User: This site asks for two things at once. A helix offers a greasy, mostly aliphatic face that wants to be buried, while the lysine and arginines around it carry positive charge that wants an answer. How does an antibody Fv satisfy both? The target is the AbrB/MazE/SpoVT family DNA-binding domain-containing protein from Methanosarcinales, and these are the sequences to start from.
Target: MVDNEVKDFINREDRDFRVCTSCSGPVLVPLDMARAKPSDIEIKVGDNTLFVSIVMARYTRRIHKSMLDQYMWLLENGQGCELD
Starting antibody, heavy chain (HC) and light chain (LC): VH: QVQLVQSGAEVKKPGSSVKVSCKASGDTSDIFFDSWVRQAPGQGLEWMGGIIEDWDHRNYAPKFQDTVTITADKSTNTVYMEMRSLRSEDTAVYYCASVTGYSRSYFSLDPWGQGTLVTVSS VL: QSALTQPASVSGSPGQSITISCTGTSSDVGKYDYVSWYQQHPGKAPKLMIFDYNKRPSGVSNRFSGSKSGNTASLTISGLQVEDEADYYCSSYTDYGLYFVFGGGTKLTVL

In silico complex, binder last:
């Protein structure tokens, strides 16, 4: 359900993350970039929580490394649109 | 197409529990989310909570969080709603309803089960 | 704040058009297009009439249409027929912990 590379990243960062949508598709971000919602799915990853947008959960059953890659791209290039 | 069939009517005493079942048939892989909705006699619809089996995720309306447990048995395509510590004001028809059409529907309930009357009286 | 606001009742004559309103907030109806409308006849389960605020499921008459502006969604029934007499409920997704919040319901009477 969650790729090992994503689990490893969250454990190294030792903080909570959220999977949400951007205009370029699904993305994994820290909570200061996209606030967790009460409706989110919560997945425990070590001592941390991965929040998954219910809208995202409709269209995917796995948290892919590509969502982490999209986060790295946003860090290098800036956020161009609203995260949901 | 998906069809939902619920367990039969129940009569309960205050303080007891009830467990209502909802069995899905047809194209059950098309179900994203299963919900429970109640309707007291002469009253409106009230969403109680639901389950997304694929994510093992349950969400409850705050009013029901302490008294309702929603579970699923994937081997029988059956979802259960258990309500504890029943009171007379819990007398209602209880419906199961699903979000289907995995690729197009965003939060609409279709289909609905036939409803289960639960009567709580001393 | 767990219910959307609908009028308690609406009436119309056969052949007329009527509109039922559903008012929420900027955290539900005003934010998301995930508004649905349900028709319920006495003793029956609700039936989905409109989803995604303006779309009809297969088998629902084109006399039923939906719209949304700001925090208010509307169901319009044109060419009103006696069998349209029923209770009507709106629902919306919210991001404050509820996947569905229903309106209080509107009794439509056809005179």
């Amino acid at each position: 359900m969650v790729d090992n590379e994503v689990k490893d990243f969250i454990n190294r960062e030792d903080r909570d993350f959220r999977v949400c949508t951007s205009c370029s598709g699904p993305v994994l971000v820290p909570l200061d970039m996209a606030r967790a919602k009460p409706s989110d799915i919560e997945i425990k990853v070590g001592d941390n929580t991965l929040f998954v947008s219910i809208v995202m959960a409709r269209y995917t059953r796995r948290i892919h490394k590509s969502m982490l890659d999209q986060y790295m791209w946003l860090l290098e290039n800036g956020q161009g649109c609203e995260l949901d | 197409q998906v069809q939902l069939v619920q367990s039969g009517a129940e009569v309960k005493k205050p303080g007891s529990s009830v467990k209502v079942s909802c069995k899905a048939s047809g194209d059950t892989s098309d179900i994203f989310f299963d919900s429970w909705v109640r309707q007291a006699p002469g009253q409106g619809l009230e969403w109680m909570g639901g389950i997304i089996e694929d994510w093992d995720h349950r969400n409850y309306a705050p009013k029901f969080q302490d008294t309702v447990t929603i579970t699923a048995d994937k081997s029988t395509n059956t979802v259960y709603m258990e309500m504890r510590s029943l009171r007379s004001e819990d007398t209602a028809v209880y419906y199961c309803a699903s979000v289907t059409g995995y690729s197009r529907s965003y939060f609409s309930l279709d289909p609905w089960g036939q409803g289960t009357l639960v009567t709580v009286s001393s | 704040q767990s219910a959307l606001t609908q009028p308690a009742s609406v009436s119309g004559s056969p052949g007329q058009s009527i509109t039922i309103s559903c008012t929420g907030t900027s955290s539900d109806v005003g934010k998301y297009d995930y508004v649905s409308w349900y028709q319920q006849h006495p003793g029956k389960a609700p039936k989905l009439m409109i989803f995604d605020y303006n779309k009809r499921p297969s088998g629902v008459s084109n006399r039923f249409s939906g719209s949304k502006s700001g925090n208010t969604a509307s169901l319009t029934i044109s060419g009103l027929q006696v069998e349209d007499e029923a209770d009507y409920y709106c629902s919306s997704y919210t991001d404050y912990g509820l996947y569905f919040v229903f309106g209080g319901g509107t009794k439509l009477t056809v005179l």

Reply: Residues are numbered sequentially along each chain. In the starting model, HC W55 covers much of the greasy surface, including target I41, I43, V52 and A57, and HC D54 forms a salt bridge with target R61. HC F32 and F107 pack on target I54. On the light chain, D95 pairs with target K37, although K31 also lies near that lysine. All structures here are computed, and whether each change helps or hurts binding is likewise a computer prediction, not confirmed by measurement.

User: Step 1 makes two replacements in CDR-H3: S to I at position 105 and F to V at position 107. What happens?

Reply: The pair is predicted to be damaging, so the starting design remains the best design so far. F107 packs on target I54, while S105 has no steady contact. The variant has no reliable pose, so its new contacts can't be read. A possible reason is that V offers I54 less surface than F, but the two replacements aren't separated.

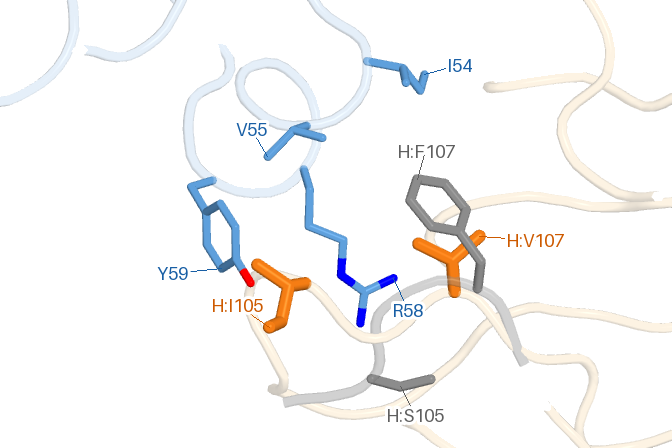
Gray shows the old side chains and orange the new ones for HC S to I at position 105 and F to V at position 107, with target I54, V55, R58 and Y59 in blue. These views use one predicted model apiece and draw its polar contacts as dashes; the discussion ignores those that don't recur across predictions.

User: Step 2 combines HC F to Y at position 33, in CDR-H1, with LC K to S at position 31, in CDR-L1. Is that an improvement?

Reply: Yes, it scores above the starting design in the prediction and becomes the best design so far. K31 sits close to target K37, and S31 makes no steady contact. Removing that like-charge pair probably helps. Y33, like F33, touches nothing steadily, so its share is unknown. LC Y34 also gains packing on target V55.

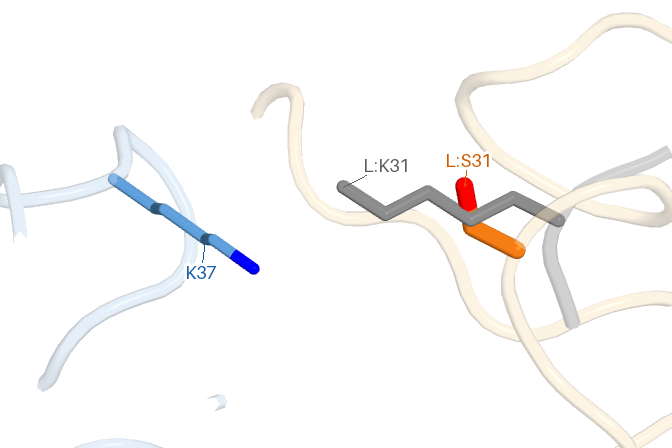
LC K to S at position 31, shown with target K37.

User: Step 3 is a single replacement in CDR-L3, LC D to E at position 95. The charge stays and the side chain grows longer. Does it matter?

Reply: It is expected to reduce affinity, and D95 stays. D95 holds a salt bridge with target K37; E95 loses it and only grazes P38. LC Y32 also loses its hydrogen bond to K37, and LC Y34 and Y93 lose their packing on V55 and I54. HC I52 gains packing on I41. The extra length may be what spoils the charge pairing in this setting.

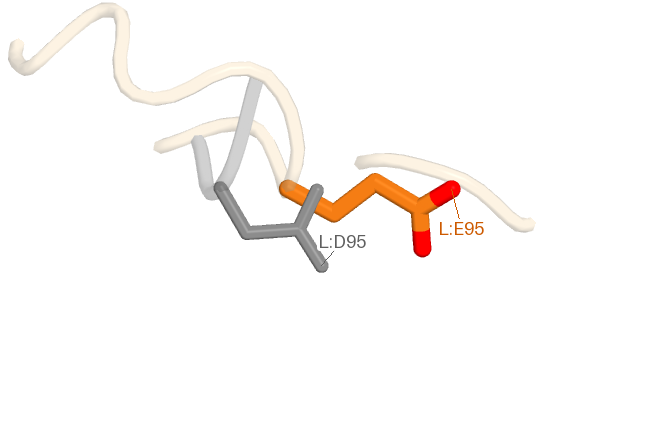
LC D to E at position 95, with the old binder laid onto the new pose and no target residue near enough to be drawn.

User: Step 4 changes HC H to L at position 57, in CDR-H2, and HC Y to D at position 106, in CDR-H3. How does that pair fare?

Reply: Predicted affinity decreases sharply, and the best design so far is unchanged. H57 packs on target I41, and the backbone of Y106 hydrogen-bonds to R58. No trustworthy pose exists for the variant. D may be a poor swap because it puts a charge where an uncharged aromatic was, but the blame can't be divided between the two.

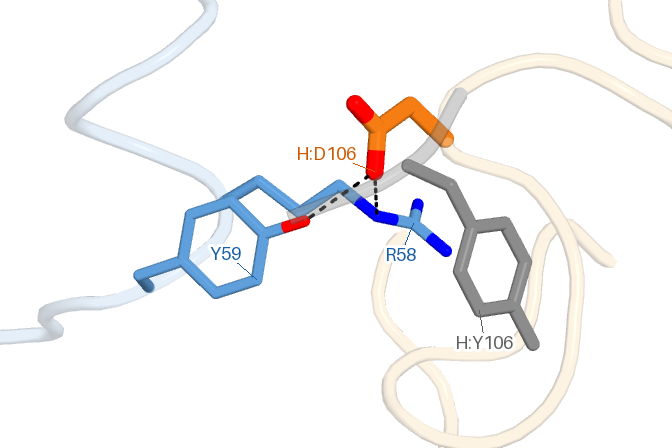
HC Y to D at position 106, shown with target R58 and Y59.

User: Step 5 makes four replacements: HC I to L at position 52, HC Y to L at position 106, LC D to E at position 95 and LC L to D at position 98. What does E95 do in this company?

Reply: The set is predicted to be advantageous, and all four carry forward. This time E95 keeps the salt bridge with target K37, and its backbone hydrogen-bonds to S39, though it also sits near the like-charged D84. L106 packs on V55, R58 and Y59, L52 on I54, and D98 on S39. Some light-chain contacts from Y32, Y34 and Y93 disappear. The greasy side chain at 106 plausibly suits V55 and Y59, but no single replacement can claim the gain.

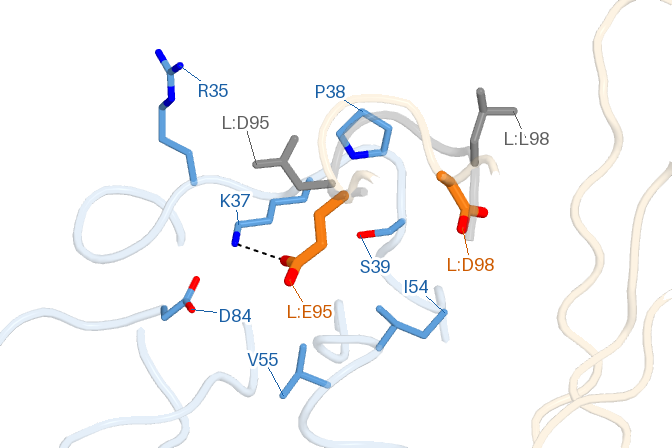
LC D to E at position 95 and L to D at position 98, shown with target R35, K37, P38, S39, I54, V55 and D84.

User: Step 6 tries HC L to K at position 52 and LC E to Y at position 95. Does the site accept them?

Reply: No, the pair scores far below the best design so far in the prediction, so L52 and E95 remain. L52 packs on target I54 and E95 bridges to K37; the variant gives no dependable pose to compare. Y can't supply the negative charge that E offers K37, a likely part of the problem, though K52 changes at the same time.

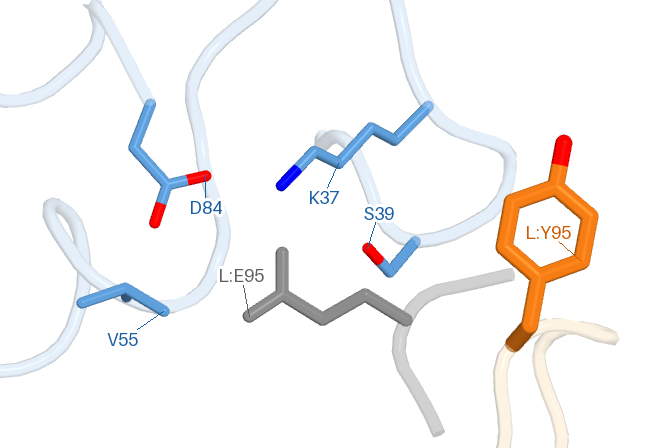
LC E to Y at position 95, laid onto the earlier design's pose with target K37, S39, V55 and D84.

User: Step 7 is one replacement in CDR-H3: HC G to N at position 101. What does a side chain do there?

Reply: It is expected to enhance affinity, and N101 joins the best design so far. G101 only grazes target R58, whereas the backbones of N101 and S103 both hydrogen-bond to it. Since these bonds come from the backbone, N may help by making the loop less flexible than G does.

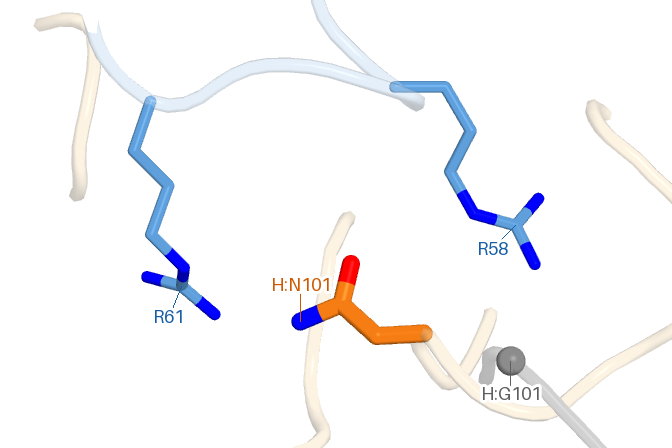
HC G to N at position 101, shown with target R58 and R61.

User: Step 8 alters two residues without steady target contacts: HC L to F at position 109 and LC T to V at position 94. Are they neutral?

Reply: Not in the prediction, which places the variant below the best design so far; neither is kept. Both positions still lack steady contacts, but the surroundings change. L52 loses I54, and the backbones of HC T100 and N101 lose their hydrogen bonds to R58. HC W55 gains one to the backbone of T60, and L106 gains a backbone bond to R58. The bulkier F may disturb CDR-H3, but the contacts don't settle it.

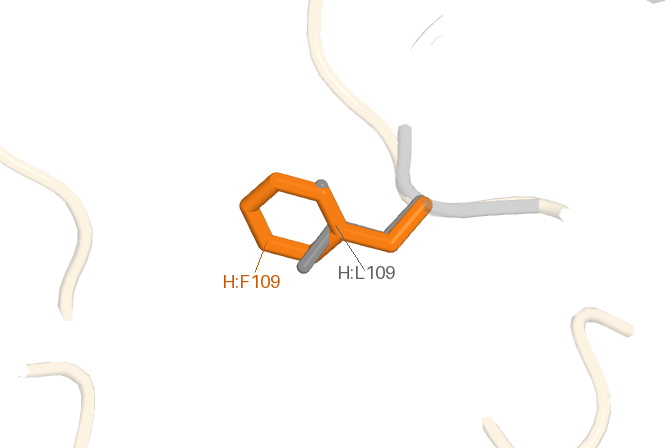
HC L to F at position 109, with the old binder laid onto the new pose and no target residue near enough to be drawn.

User: Step 9 groups HC F to H at position 32, HC N to R at position 101, LC Y to V at position 93 and LC Y to F at position 96. What is the verdict?

Reply: The group is predicted to be strongly damaging, and none of it is retained. R101 swaps a backbone hydrogen bond to target R58 for a place beside R61, where two positive charges probably repel. H32 bonds to the backbone of R58 but loses A57. V93 has no steady contact, while F96 packs on K37. The separate effects stay unresolved.

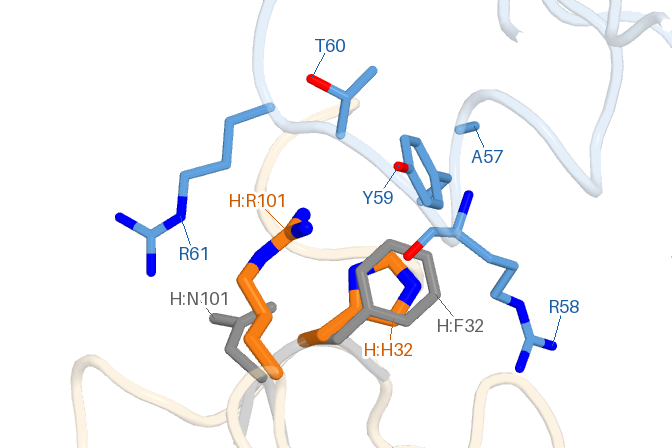
HC N to R at position 101 and F to H at position 32, with the old binder laid onto the new pose and target A57, R58, Y59, T60 and R61 drawn.

User: Step 10 brings in bulk and charge: HC N to Y at position 101, S to E at position 103 and L to W at position 106, plus LC G to F at position 97. Which way does it go?

Reply: Neither way: the set is predicted to be tolerated, about level with the best design so far, which stays in place. Y101 packs on target R58 and R61, W106 keeps R58 and Y59 but loses V55, and F97 packs on P38. E103 makes no steady contact, S103's backbone bond to R58 goes, and D98 leaves S39. The added aromatic surface may roughly offset the losses.

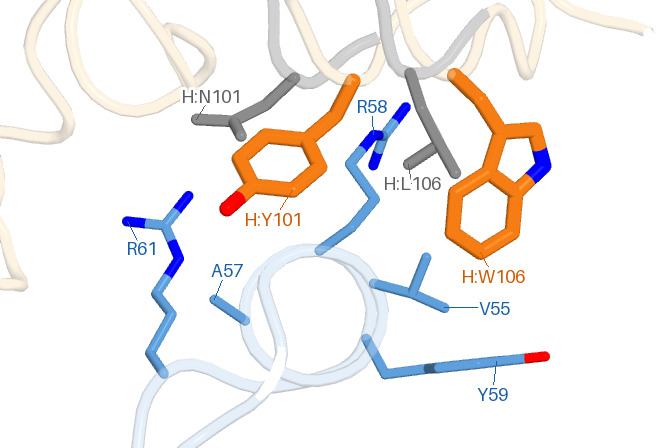
HC L to W at position 106 and N to Y at position 101, shown with target V55, A57, R58, Y59 and R61.

User: Step 11 replaces HC F to L at position 32, L to D at position 52 and L to I at position 106, with LC D to V at position 98. What does that do?

Reply: Predicted affinity decreases greatly, so all four originals stay. F32 packs on target A57 and R58, L52 on I54, L106 on V55, R58 and Y59, and D98 on S39. The variant's pose is too uncertain to say what replaces them. A charged D facing greasy I54 is a plausible culprit, not an isolated one.

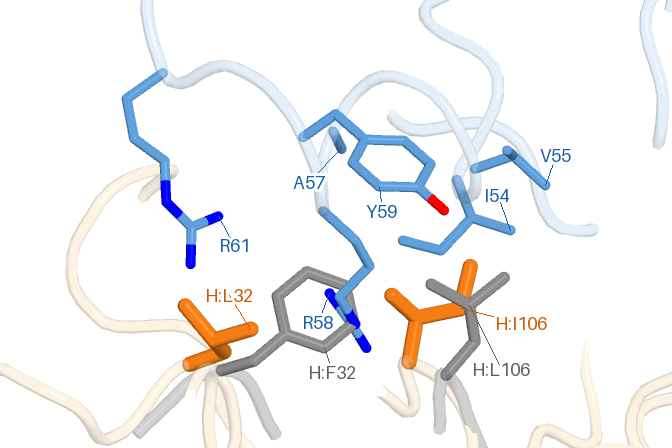
HC L to I at position 106 and F to L at position 32, shown with target I54, V55, A57, R58, Y59 and R61.

User: Step 12 pairs HC S to D at position 103 with LC F to Y at position 100. Does either find a partner?

Reply: The pair is expected to enhance affinity and becomes the best design so far. Y100 hydrogen-bonds to target R58, which F100 can't do through its side chain, and that may contribute. D103 has no steady contact. F32 now reaches Y59 and T60, and the backbone of HC I31 bonds to R61. In exchange, L52 leaves I54, and T100 and N101 lose their backbone bonds to R58.

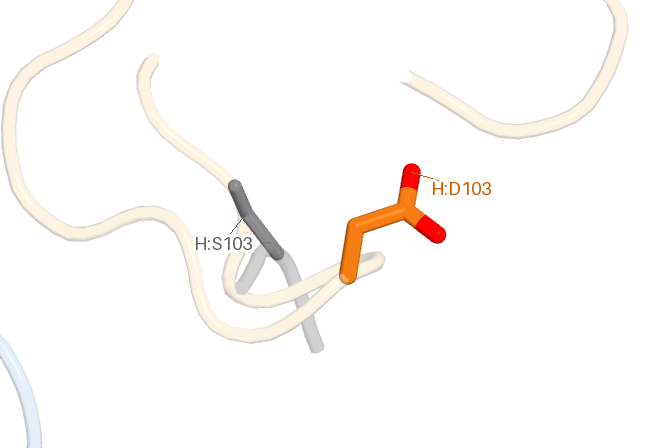
HC S to D at position 103, with the old binder laid onto the new pose and no target residue near enough to be drawn.

User: Step 13 tests HC S to D at position 29, in CDR-H1, and HC Y to S at position 102, in CDR-H3. Could D29 exploit R61?

Reply: The pair scores below the best design so far in the prediction and is dropped. D29 keeps only the backbone hydrogen bond to target R61 that S29 already makes. Position 102 lacks steady contact in both, yet F32 loses Y59 and T60, and I31 loses R61. F32 regains A57 and L52 regains I54. Losing Y102's bulk may loosen the loop, but that is uncertain.

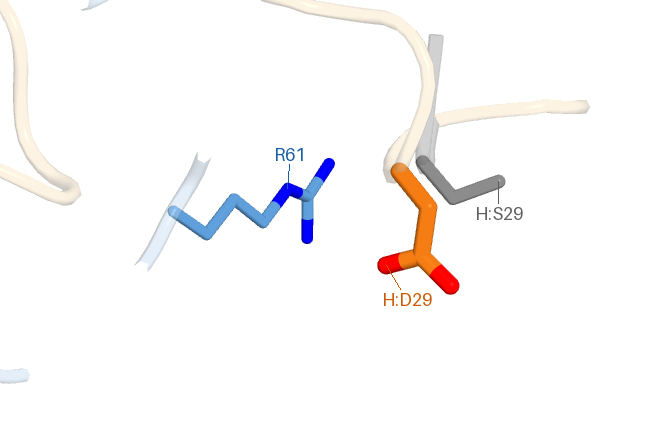
HC S to D at position 29, with the old binder laid onto the new pose and target R61 drawn.

User: Step 14 takes LC Y to I at position 34 and LC Y to D at position 100. Is a charge better against R58?

Reply: Not here: the pair is predicted to be severely damaging, and both tyrosines stay. D100 does form a salt bridge with target R58, but F32 loses R58 and T60, W55 loses M56, and I34 drops Y34's light touch on V55. The smaller D may leave space that Y fills, so one new charge pair needn't pay for the rest.

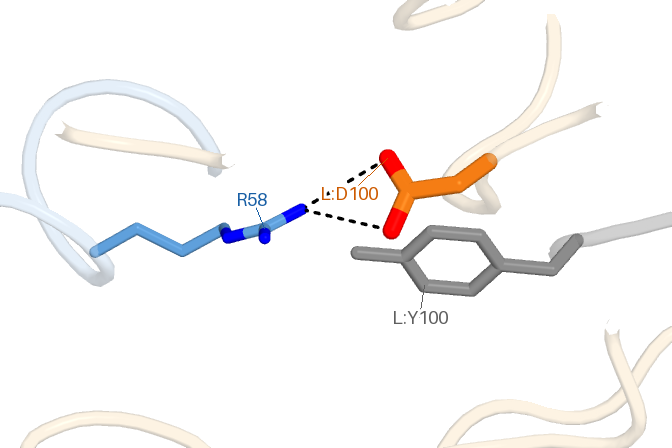
LC Y to D at position 100, shown with target R58.

User: Step 15 returns to LC position 34 with Y to N, and adds LC D to N at position 98. What changes?

Reply: Predicted affinity falls steeply, and neither replacement is adopted. The binder's pose shifts. N34 loses the light touch on target V55, and N98 loses D98's packing on I54. The backbones of S29 and I31 let go of R61, while those of N101 and R104 gain bonds to R58. N nearly matches D in size, so the missing negative charge may matter near this positive site.

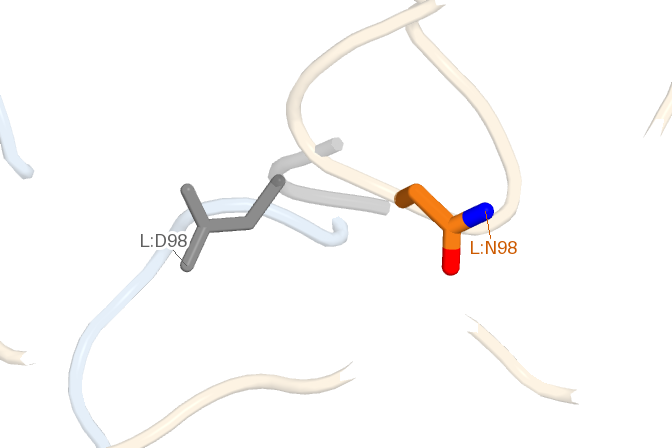
LC D to N at position 98, with the old binder laid onto the new pose and no target residue near enough to be drawn.

User: Step 16 makes four heavy-chain replacements: S to K at position 29, F to W at position 32, V to I at position 99 and L to I at position 106. Does the larger aromatic help?

Reply: The set is predicted to be damaging, and the best design so far stands. W32 packs on target I54, A57 and R58 and bonds to the backbone of A57, but gives up Y59, T60 and R61. I99 and I106 keep their predecessors' contacts. K29 retains the backbone bond to R61, yet its positive charge near that arginine may be unwelcome.

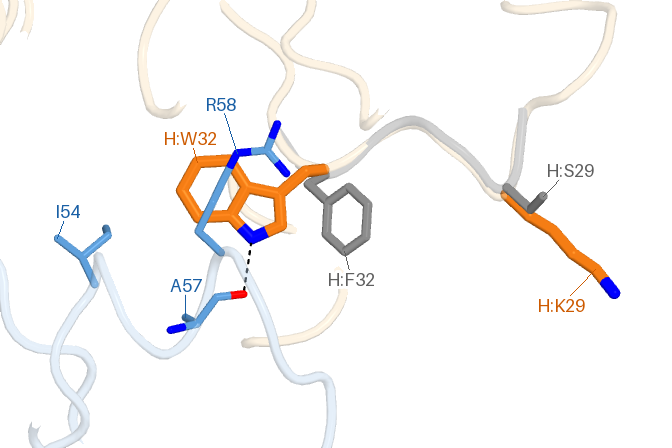
HC F to W at position 32 and S to K at position 29, with the old binder laid onto the new pose and target I54, A57 and R58 drawn.

User: Which design comes out on top overall?

Reply: The one from step 12, which is predicted to bind far better than the start.
Best design, HC and LC: VH: QVQLVQSGAEVKKPGSSVKVSCKASGDTSDIFYDSWVRQAPGQGLEWMGGILEDWDHRNYAPKFQDTVTITADKSTNTVYMEMRSLRSEDTAVYYCASVTNYDRSLFSLDPWGQGTLVTVSS VL: QSALTQPASVSGSPGQSITISCTGTSSDVGSYDYVSWYQQHPGKAPKLMIFDYNKRPSGVSNRFSGSKSGNTASLTISGLQVEDEADYYCSSYTEYGDYYVFGGGTKLTVL

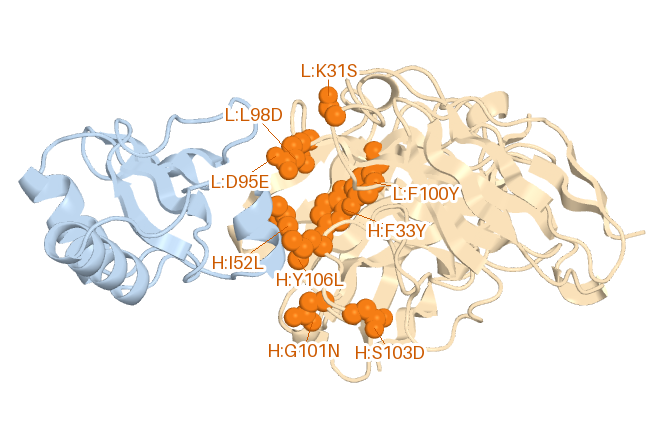
The whole complex, with the target in pale blue, the binder in pale orange and the side chains that differ from the start as orange spheres.

User: So what does this target want from a binder?

Reply: The predictions favor a greasy, aromatic core with negative charge at chosen points. HC W55 is the broadest contact, covering the aliphatic patch and bonding to the backbones of target A57 and T60, while D54 answers R61. Neither is ever replaced, so their importance is read from the contacts alone.

At HC 32, keep F: H, L and W all appear in losing sets, though never alone. HC 52 favors a nonpolar side chain, since K and D both appear in steep losses. HC 106 suits L, W is tolerated within its set, and D looks poor. F at HC 107 is the safer choice over V.

On the light chain, keep Y34, Y100 and D98; their replacements all fall in strongly losing sets. An acid suits position 95, but context decides: E fails alone in step 3 and works within step 5's set. Its salt bridge with K37 is also absent from the final model, so that bond isn't the whole story.

Avoid positive charge near K37 and R61, and don't assume a new salt bridge pays for lost packing. The clearest single lesson is N over G at HC 101; most others come from combined replacements and remain tentative.